Reading a minibinder interface on a Pseudomonas DNA breaking-rejoining protein

The starting design is a helical, 63-residue minibinder that rests its first two helices against its target, a DNA breaking-rejoining protein from Pseudomonas.

Target sequence: MKTWIAAVMVAMISLCAHAADTPAPRVEPIAFKAGVDSVVIKQSIKGNQTAEYTFNARAGQVLTVDFKPSKTSAYFNINAKGADSALFNGSIMGNHFLGPLPADGEYTVQVYLMRNAARRAEVASYALSVSLAQGDAAGAKTKR

Starting binder: SRRRLREEYAYGFRRQYYYYRRRYGREFAAFMFRNILRANEDYFENKELFEEFKRIFREFERQ

A model of the two together, with the target as the first chain:
């Protein structure tokens, strides 16, 4: 039987969607199975559509995100719930994130197209790898 | 135009650092940025821009 988590997320998206302006984000929870702490997501986005991949984490867990888009106009950000600015802005910093998470809570990896590409209704496909490992903030420090 | 684009990326880089520093403290900001730079170094297409980011980060570490 299919998990109801996907159905709940779809219903929540439908409740928030307003066709007049920007489509509601495609929101999908990430489930990290026991013994497997990574997932690979292969999807596409078009225009102003965004994709949001959510997960819960504890402070000090080490997040790795690797993003392989079909177009250089596609980026990802990482947002911590309740923060007023992105934890990571891929449009500036690149396609790879590695670091300890600063707080307990919900995080979102958000995939989007740059403004001009979105306005032109461009389509980008991507492979997004998300890994969340148990870590100690002190033990995760680099020696450099 | 190329100079202006580099200036825009440098501004964004500095802004992200100050966000980390303000919200999570100086040591977290330095650690996070070091990890991010390491993770992107072999993949970043614009090598000159990436060297500029490393130079700016070294400035931050002296503050």
């Amino acid at each position: 039987m299919k998990t109801w988590i996907a159905a709940v997320m779809v219903a929540m998206i439908s409740l928030c969607a307003h066709a007049a302006d920007t489509p509601a984000p495609r929101v999908e929870p990430i489930a990290f199975k026991a013994g497997v702490d990574s997932v690979v997501i292969k999807q596409s986005i078009k225009g102003n559509q965004t994709a949001e991949y959510t997960f819960n984490a504890r402070a000090g867990q080490v997040l790795t995100v690797d993003f392989k888009p079909s177009k250089t106009s596609a980026y990802f950000n990482i947002n911590a719930k309740g923060a007023d600015s992105a934890l990571f802005n891929g449009s500036i910093m690149g396609n790879h994130f590695l670091g300890p998470l600063p707080a307990d809570g919900e995080y979102t990896v958000q995939v989007y197209l740059m403004r001009n590409a979105a306005r032109r209704a461009e389509v980008a496909s991507y492979a997004l790898s998300v890994s969340l490992a148990q870590g100690d903030a002190a033990g995760a420090k680099t020696k450099r | 135009s190329r100079r202006r684009l580099r200036e825009e990326y440098a501004y964004g880089f500095r802004r992200q650092y100050y966000y980390y520093r303000r919200r999570y403290g100086r040591e977290f900001a330095a650690f996070m940025f070091r990890n991010i730079l390491r993770a992107n170094e072999d993949y970043f297409e614009n090598k000159e821009l990436f060297e500029e980011f490393k130079r700016i980060f070294r400035e931050f570490e002296r503050q």

All structures and binding outcomes here come from computation, and none has been measured.

Binder helix 1 runs along target Ala83 to Met93, with its Gln16 and Tyr20 hydrogen-bonding to the target backbone. Helix 2 covers a largely nonpolar surface that includes target Phe88, Met93, Phe97 and Pro100. Each mutant is built on the current lead, the best design so far, and compared with it.

1. Problem: Does Y19N+A39N cost us anything in binding to the target? Solution: Yes, predicted binding falls sharply. In the starting design, binder Tyr19 on helix 1 lies against target Ser85, and Ala39 on helix 2 meets target His96. With both asparagines, the binder has no reliable placement. Losing the ring or making the small Ala39 site polar could be responsible, but the pair cannot tell us which.

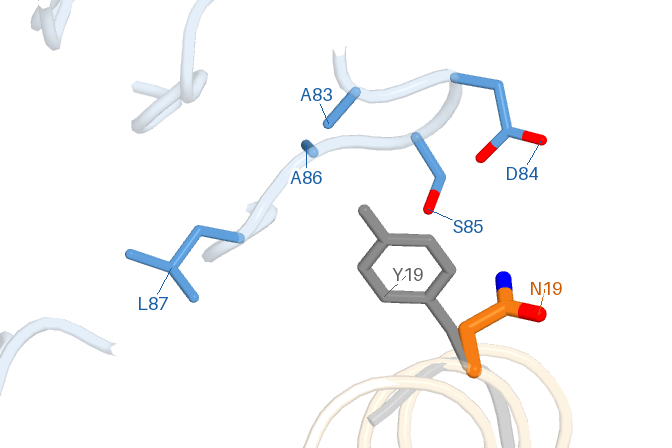
Y19N is shown near target Asp84, Ser85 and Ala86, with the old side chain gray, the new one orange and target residues blue. Each close-up shows one of several predicted models, with close polar atoms joined by dashes; the discussion ignores those that don't recur across predictions.

2. Problem: Does F31W+R38Q help or hurt? Solution: It hurts badly in the prediction. On binder helix 2, Phe31 rests on target Pro100, while Arg38 only grazes target Arg144. The mutant finds no convincing fit. Tryptophan may be too bulky beside the proline, although the lost positive charge could also matter.

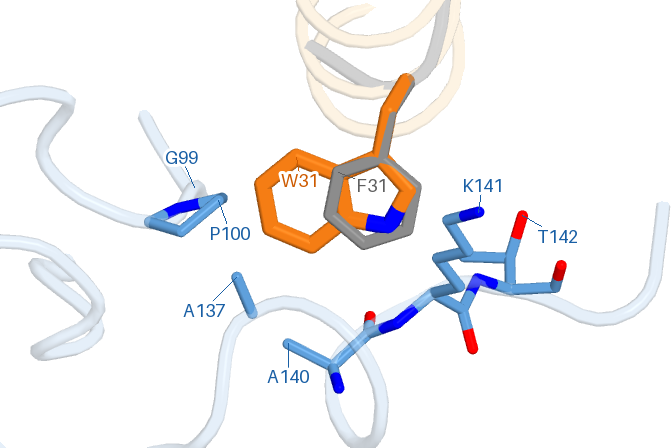
F31W is overlaid on the earlier design's pose, near target Gly99, Pro100 and Lys141.

3. Problem: Describe how Q16M binds the target compared with the current lead. Solution: It is predicted to bind more weakly. Binder Gln16 hydrogen-bonds to the backbone of target Ala86. Methionine instead touches target Phe88, Asn89 and Met93, and binder Phe44 gains contact with target Met93 and Gly94. The added packing apparently fails to repay the loss of an amide that satisfies exposed backbone.

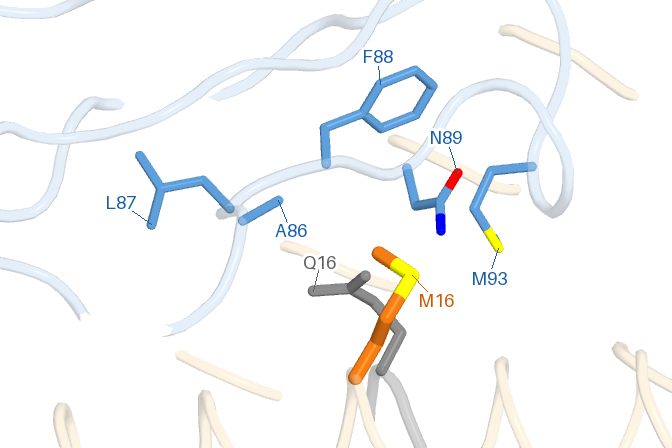
Q16M is shown with target Ala86, Phe88, Asn89 and Met93.

4. Problem: Would N40Q be a stronger or a weaker candidate for binding? Solution: Much weaker, the prediction suggests. Binder Asn40, on helix 2, hydrogen-bonds to the backbone of target Met93, Asn95 and His96. Glutamine keeps the amide but adds a carbon, and the binder's position becomes uncertain. These bonds probably depend on exact reach.

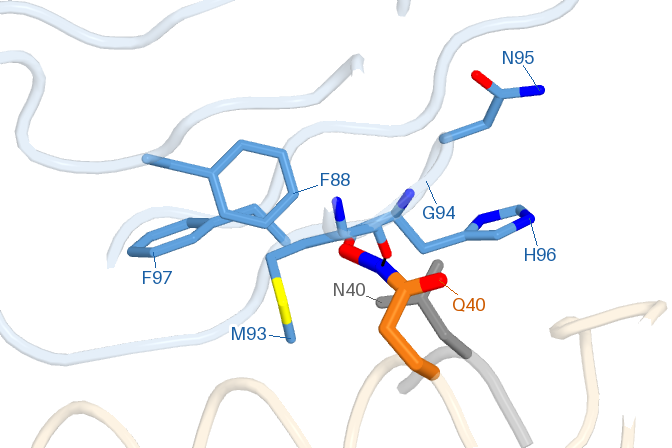
N40Q is shown with target Met93, Gly94, Asn95 and His96.

5. Problem: State whether F28Y is favourable or unfavourable for binding. Solution: Favourable, as modelled, and this mutant becomes the current lead. Binder Phe28, on helix 2, leans on target Pro102. Tyrosine keeps that contact, adds packing against target Pro100 and hydrogen-bonds to its backbone. Binder Tyr43 also shifts from target His96 to Ser91 and Met93, while binder Ile36 and Ala39 each give up some packing. The gain plausibly comes from adding a hydroxyl while preserving the ring.

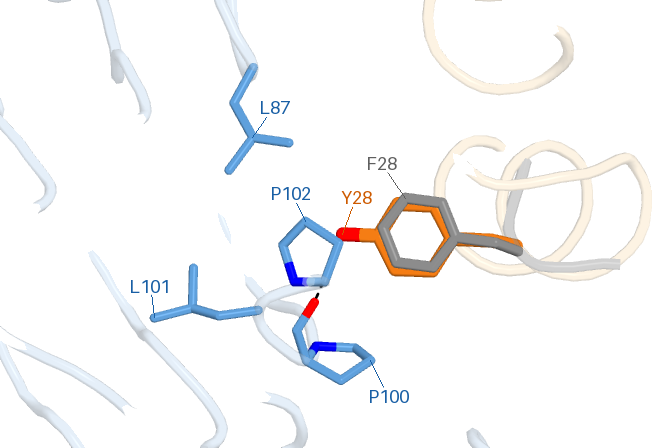
F28Y is shown with target Leu87, Pro100 and Pro102.

6. Problem: Does M32V cost us anything in binding? Solution: No cost; predicted binding roughly holds, and the lead keeps Met32. This helix 2 residue spans target Phe97, Gly99 and Pro100, and valine still reaches both rings. Elsewhere, binder Asn35, Ile36 and Tyr43 gain packing, while Gln16, Tyr19 and Tyr43 lose bonds to the target backbone. A smaller nonpolar side chain seems sufficient here.

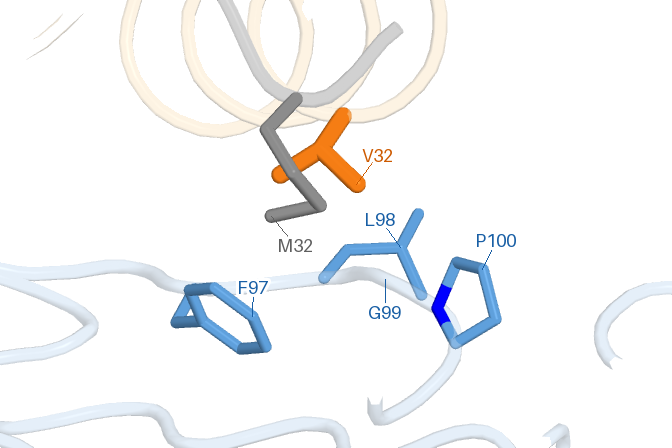
M32V is shown with target Phe97, Gly99 and Pro100.

7. Problem: Does E45K help or hurt? Solution: It helps predicted binding, and joins F28Y in the current lead. Position 45 lies in a binder loop, where neither glutamate nor lysine keeps a lasting contact with the target. The contacts do not explain the gain, though reversing the charge might affect the loop or longer-range electrostatics.

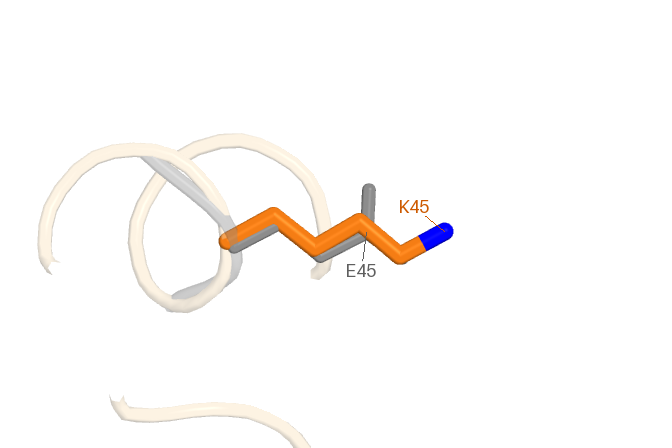
E45K is shown with no target residue near enough to draw.

8. Problem: Describe how F33W binds compared with the current lead. Solution: It is expected to bind far more weakly. Binder Phe33, on helix 2, presses against target Met93, whereas the tryptophan mutant yields no dependable complex. The larger ring may not fit the space available.

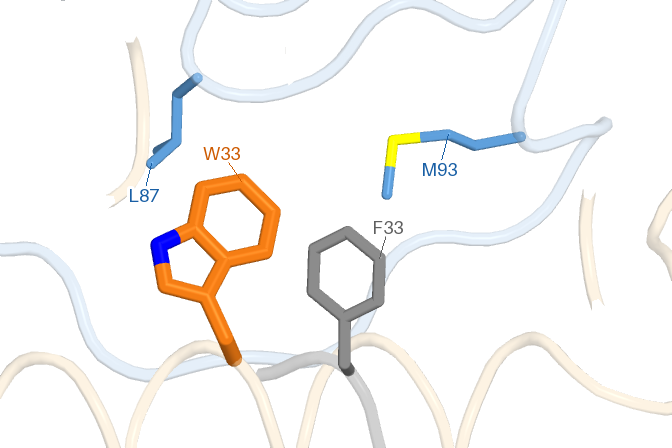
F33W is shown with target Leu87 and Met93.

9. Problem: Would F13L be a stronger or a weaker candidate? Solution: Weaker, by the prediction. Binder Phe13, on helix 1, sits against target Met93, and leucine touches target Ile92 instead. Aromatic rings pair well with methionine sulfur, so being nonpolar may not be enough here.

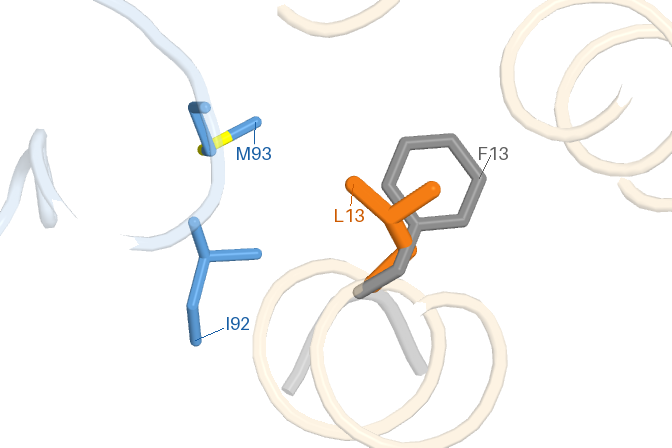
F13L is shown with target Ile92 and Met93.

10. Problem: State whether N40H is favourable or unfavourable for binding. Solution: Strongly unfavourable, as computed. Binder Asn40's bonds to the backbone of target Met93, Asn95 and His96 vanish, and histidine makes no stable contact in their place. Binder Met32 also loses target Pro100, and binder Ile36 loses target Phe88. Together with N40Q, this suggests that the site needs asparagine's size and geometry as well as its polarity.

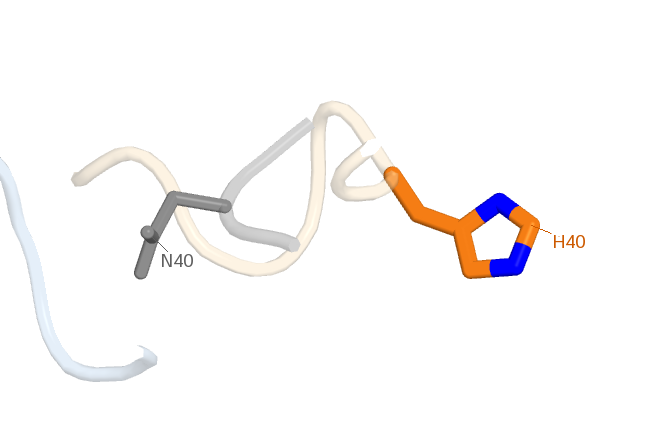
N40H is shown with the old binder overlaid on the new pose and no target residue near enough to draw.

11. Problem: Does I36M cost us anything in binding? Solution: Yes, predicted binding drops. Binder Ile36, on helix 2, nestles against target Phe88 and Met93. Methionine keeps both and adds Phe97, and binder Tyr19 gains a hydrogen bond to target Asp84. However, binder Gln16 loses its bond to the backbone of target Leu87, and binder Phe33 leaves target Met93. Branched isoleucine may support its neighbours better than a longer, flexible chain.

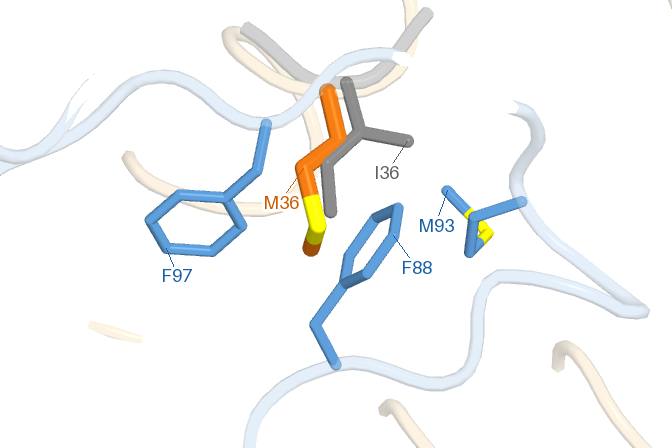
I36M is shown with target Phe88, Met93 and Phe97.

12. Problem: Does M32R+A39E help or hurt? Solution: It hurts modelled binding severely. Binder Met32 covers target Phe97, Gly99 and Pro100, while binder Ala39 now only brushes target His96. The mutant has no trustworthy placement. Burying arginine where methionine and valine both serve is a plausible cause, but the glutamate's share is unknown.

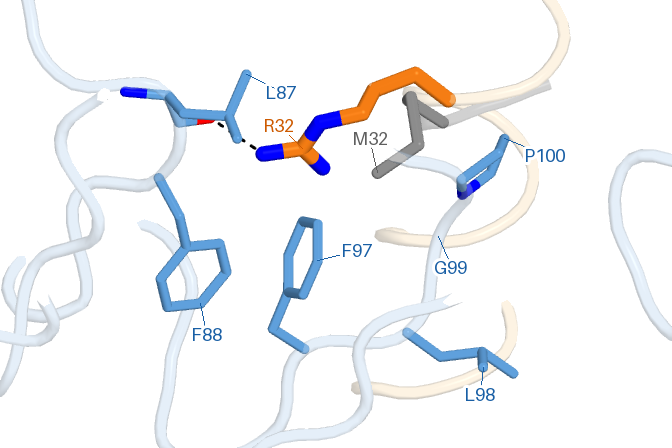
M32R is shown with target Phe88, Phe97, Gly99 and Pro100.

13. Problem: Describe how Y28L binds compared with the current lead. Solution: It is predicted to bind much more weakly. Binder Tyr28 lies across target Pro100 and Pro102 and bonds to the Pro100 backbone. Leucine has neither ring nor hydroxyl, and no clear binding arrangement emerges. Since phenylalanine supports an interface here, the missing ring is probably the greater loss.

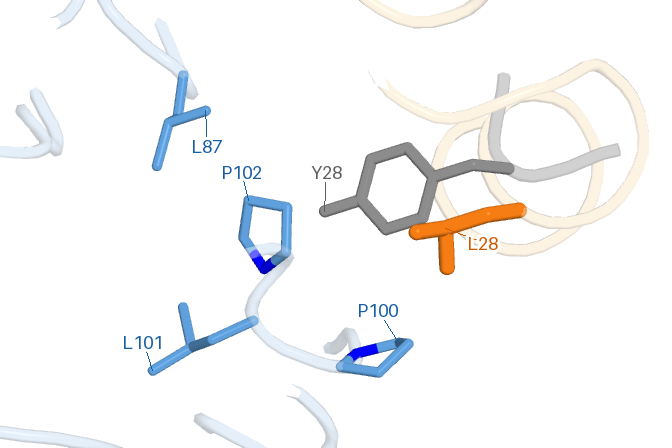
Y28L is shown with target Leu87, Pro100 and Pro102.

14. Problem: Would F13Y be a stronger or a weaker candidate? Solution: Weaker, it seems from the model. Tyrosine keeps binder Phe13's contact with target Met93, and adds packing and a backbone hydrogen bond at target Ile92. Yet binder Gln16 loses its bond to target Leu87, and binder Met32 slips off target Pro100. Accommodating the hydroxyl may disturb the wider interface, so a new hydrogen bond need not be a net gain.

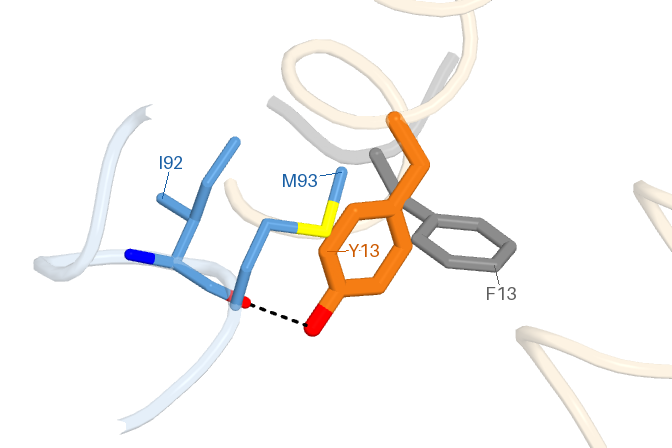
F13Y is shown with target Ile92 and Met93.

15. Problem: State whether G12Y+N35R is favourable or unfavourable for binding. Solution: Highly unfavourable in the prediction. Binder Gly12, on helix 1, skims target Ile92 and Met93, and binder Asn35, on helix 2, hydrogen-bonds to the backbone of target Leu98. With both enlarged, the binder cannot be placed reliably. Crowding or loss of that bond could explain it, but neither swap is tested alone.

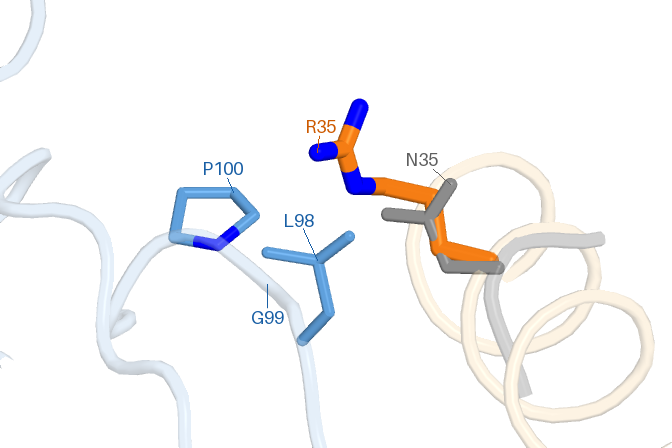
N35R is shown with target Leu98, Gly99 and Pro100.

16. Problem: Does Y9K+R23K cost us anything in binding? Solution: No, it gains predicted binding, and both helix 1 swaps enter the lead. Binder Lys9 keeps tyrosine's contact with target Ile92 and adds a hydrogen bond to the backbone of target Ser91, as suits a hydrocarbon chain tipped with an amine. Binder Arg23 hardly reaches target Ala83, and Lys23 has no persistent partner. Binder Phe44 and Phe53 gain contact with target Gly94 and Ile92 respectively, and binder Tyr19 moves its hydrogen bond from target Ser85 to Asp84. The credit cannot be divided between the swaps.

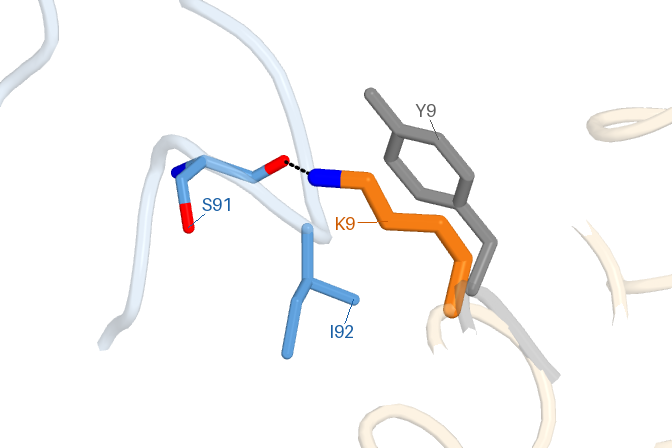
Y9K is shown with target Ser91 and Ile92.

The best design overall carries Y9K+R23K+F28Y+E45K. It is predicted to bind far better than the start, with a confidently modelled interface.

Final binder: SRRRLREEKAYGFRRQYYYYRRKYGREYAAFMFRNILRANEDYFKNKELFEEFKRIFREFERQ

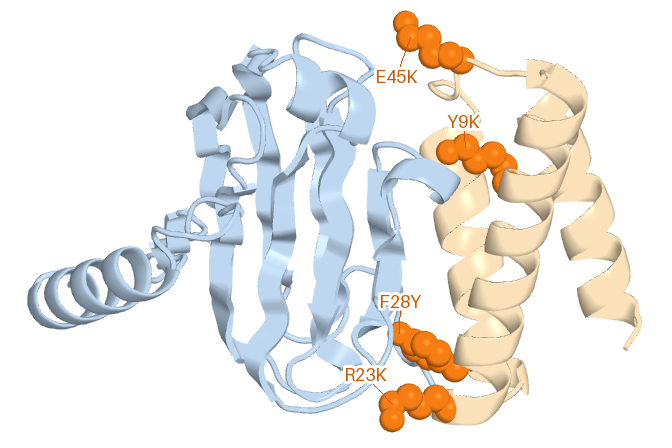
The final complex is shown with the target pale blue, the binder pale orange and side chains that differ from the start as orange spheres.

For this target, the predictions favour closely fitted nonpolar packing combined with hydrogen bonds to exposed backbone. On the binder, that means asparagine at 40, glutamine at 16 and an aromatic ring at 28, preferably tyrosine. Around target Met93, they favour binder Phe13, Phe33 and Ile36, while either methionine or valine at binder position 32 covers target Phe97 and Pro100. Binder Lys45 is favoured without a direct contact, and Lys9 and Lys23 are favoured as a pair.

The predictions argue against enlarging binder Asn40 or Phe33, removing the ring at 13 or 28, and gaining a local contact at the expense of Gln16's hydrogen bonds. Bulkier or charged replacements at binder positions 12, 31, 32, 35 and 39 also deserve caution, as does replacing Tyr19 or Arg38, though that evidence comes only from paired swaps.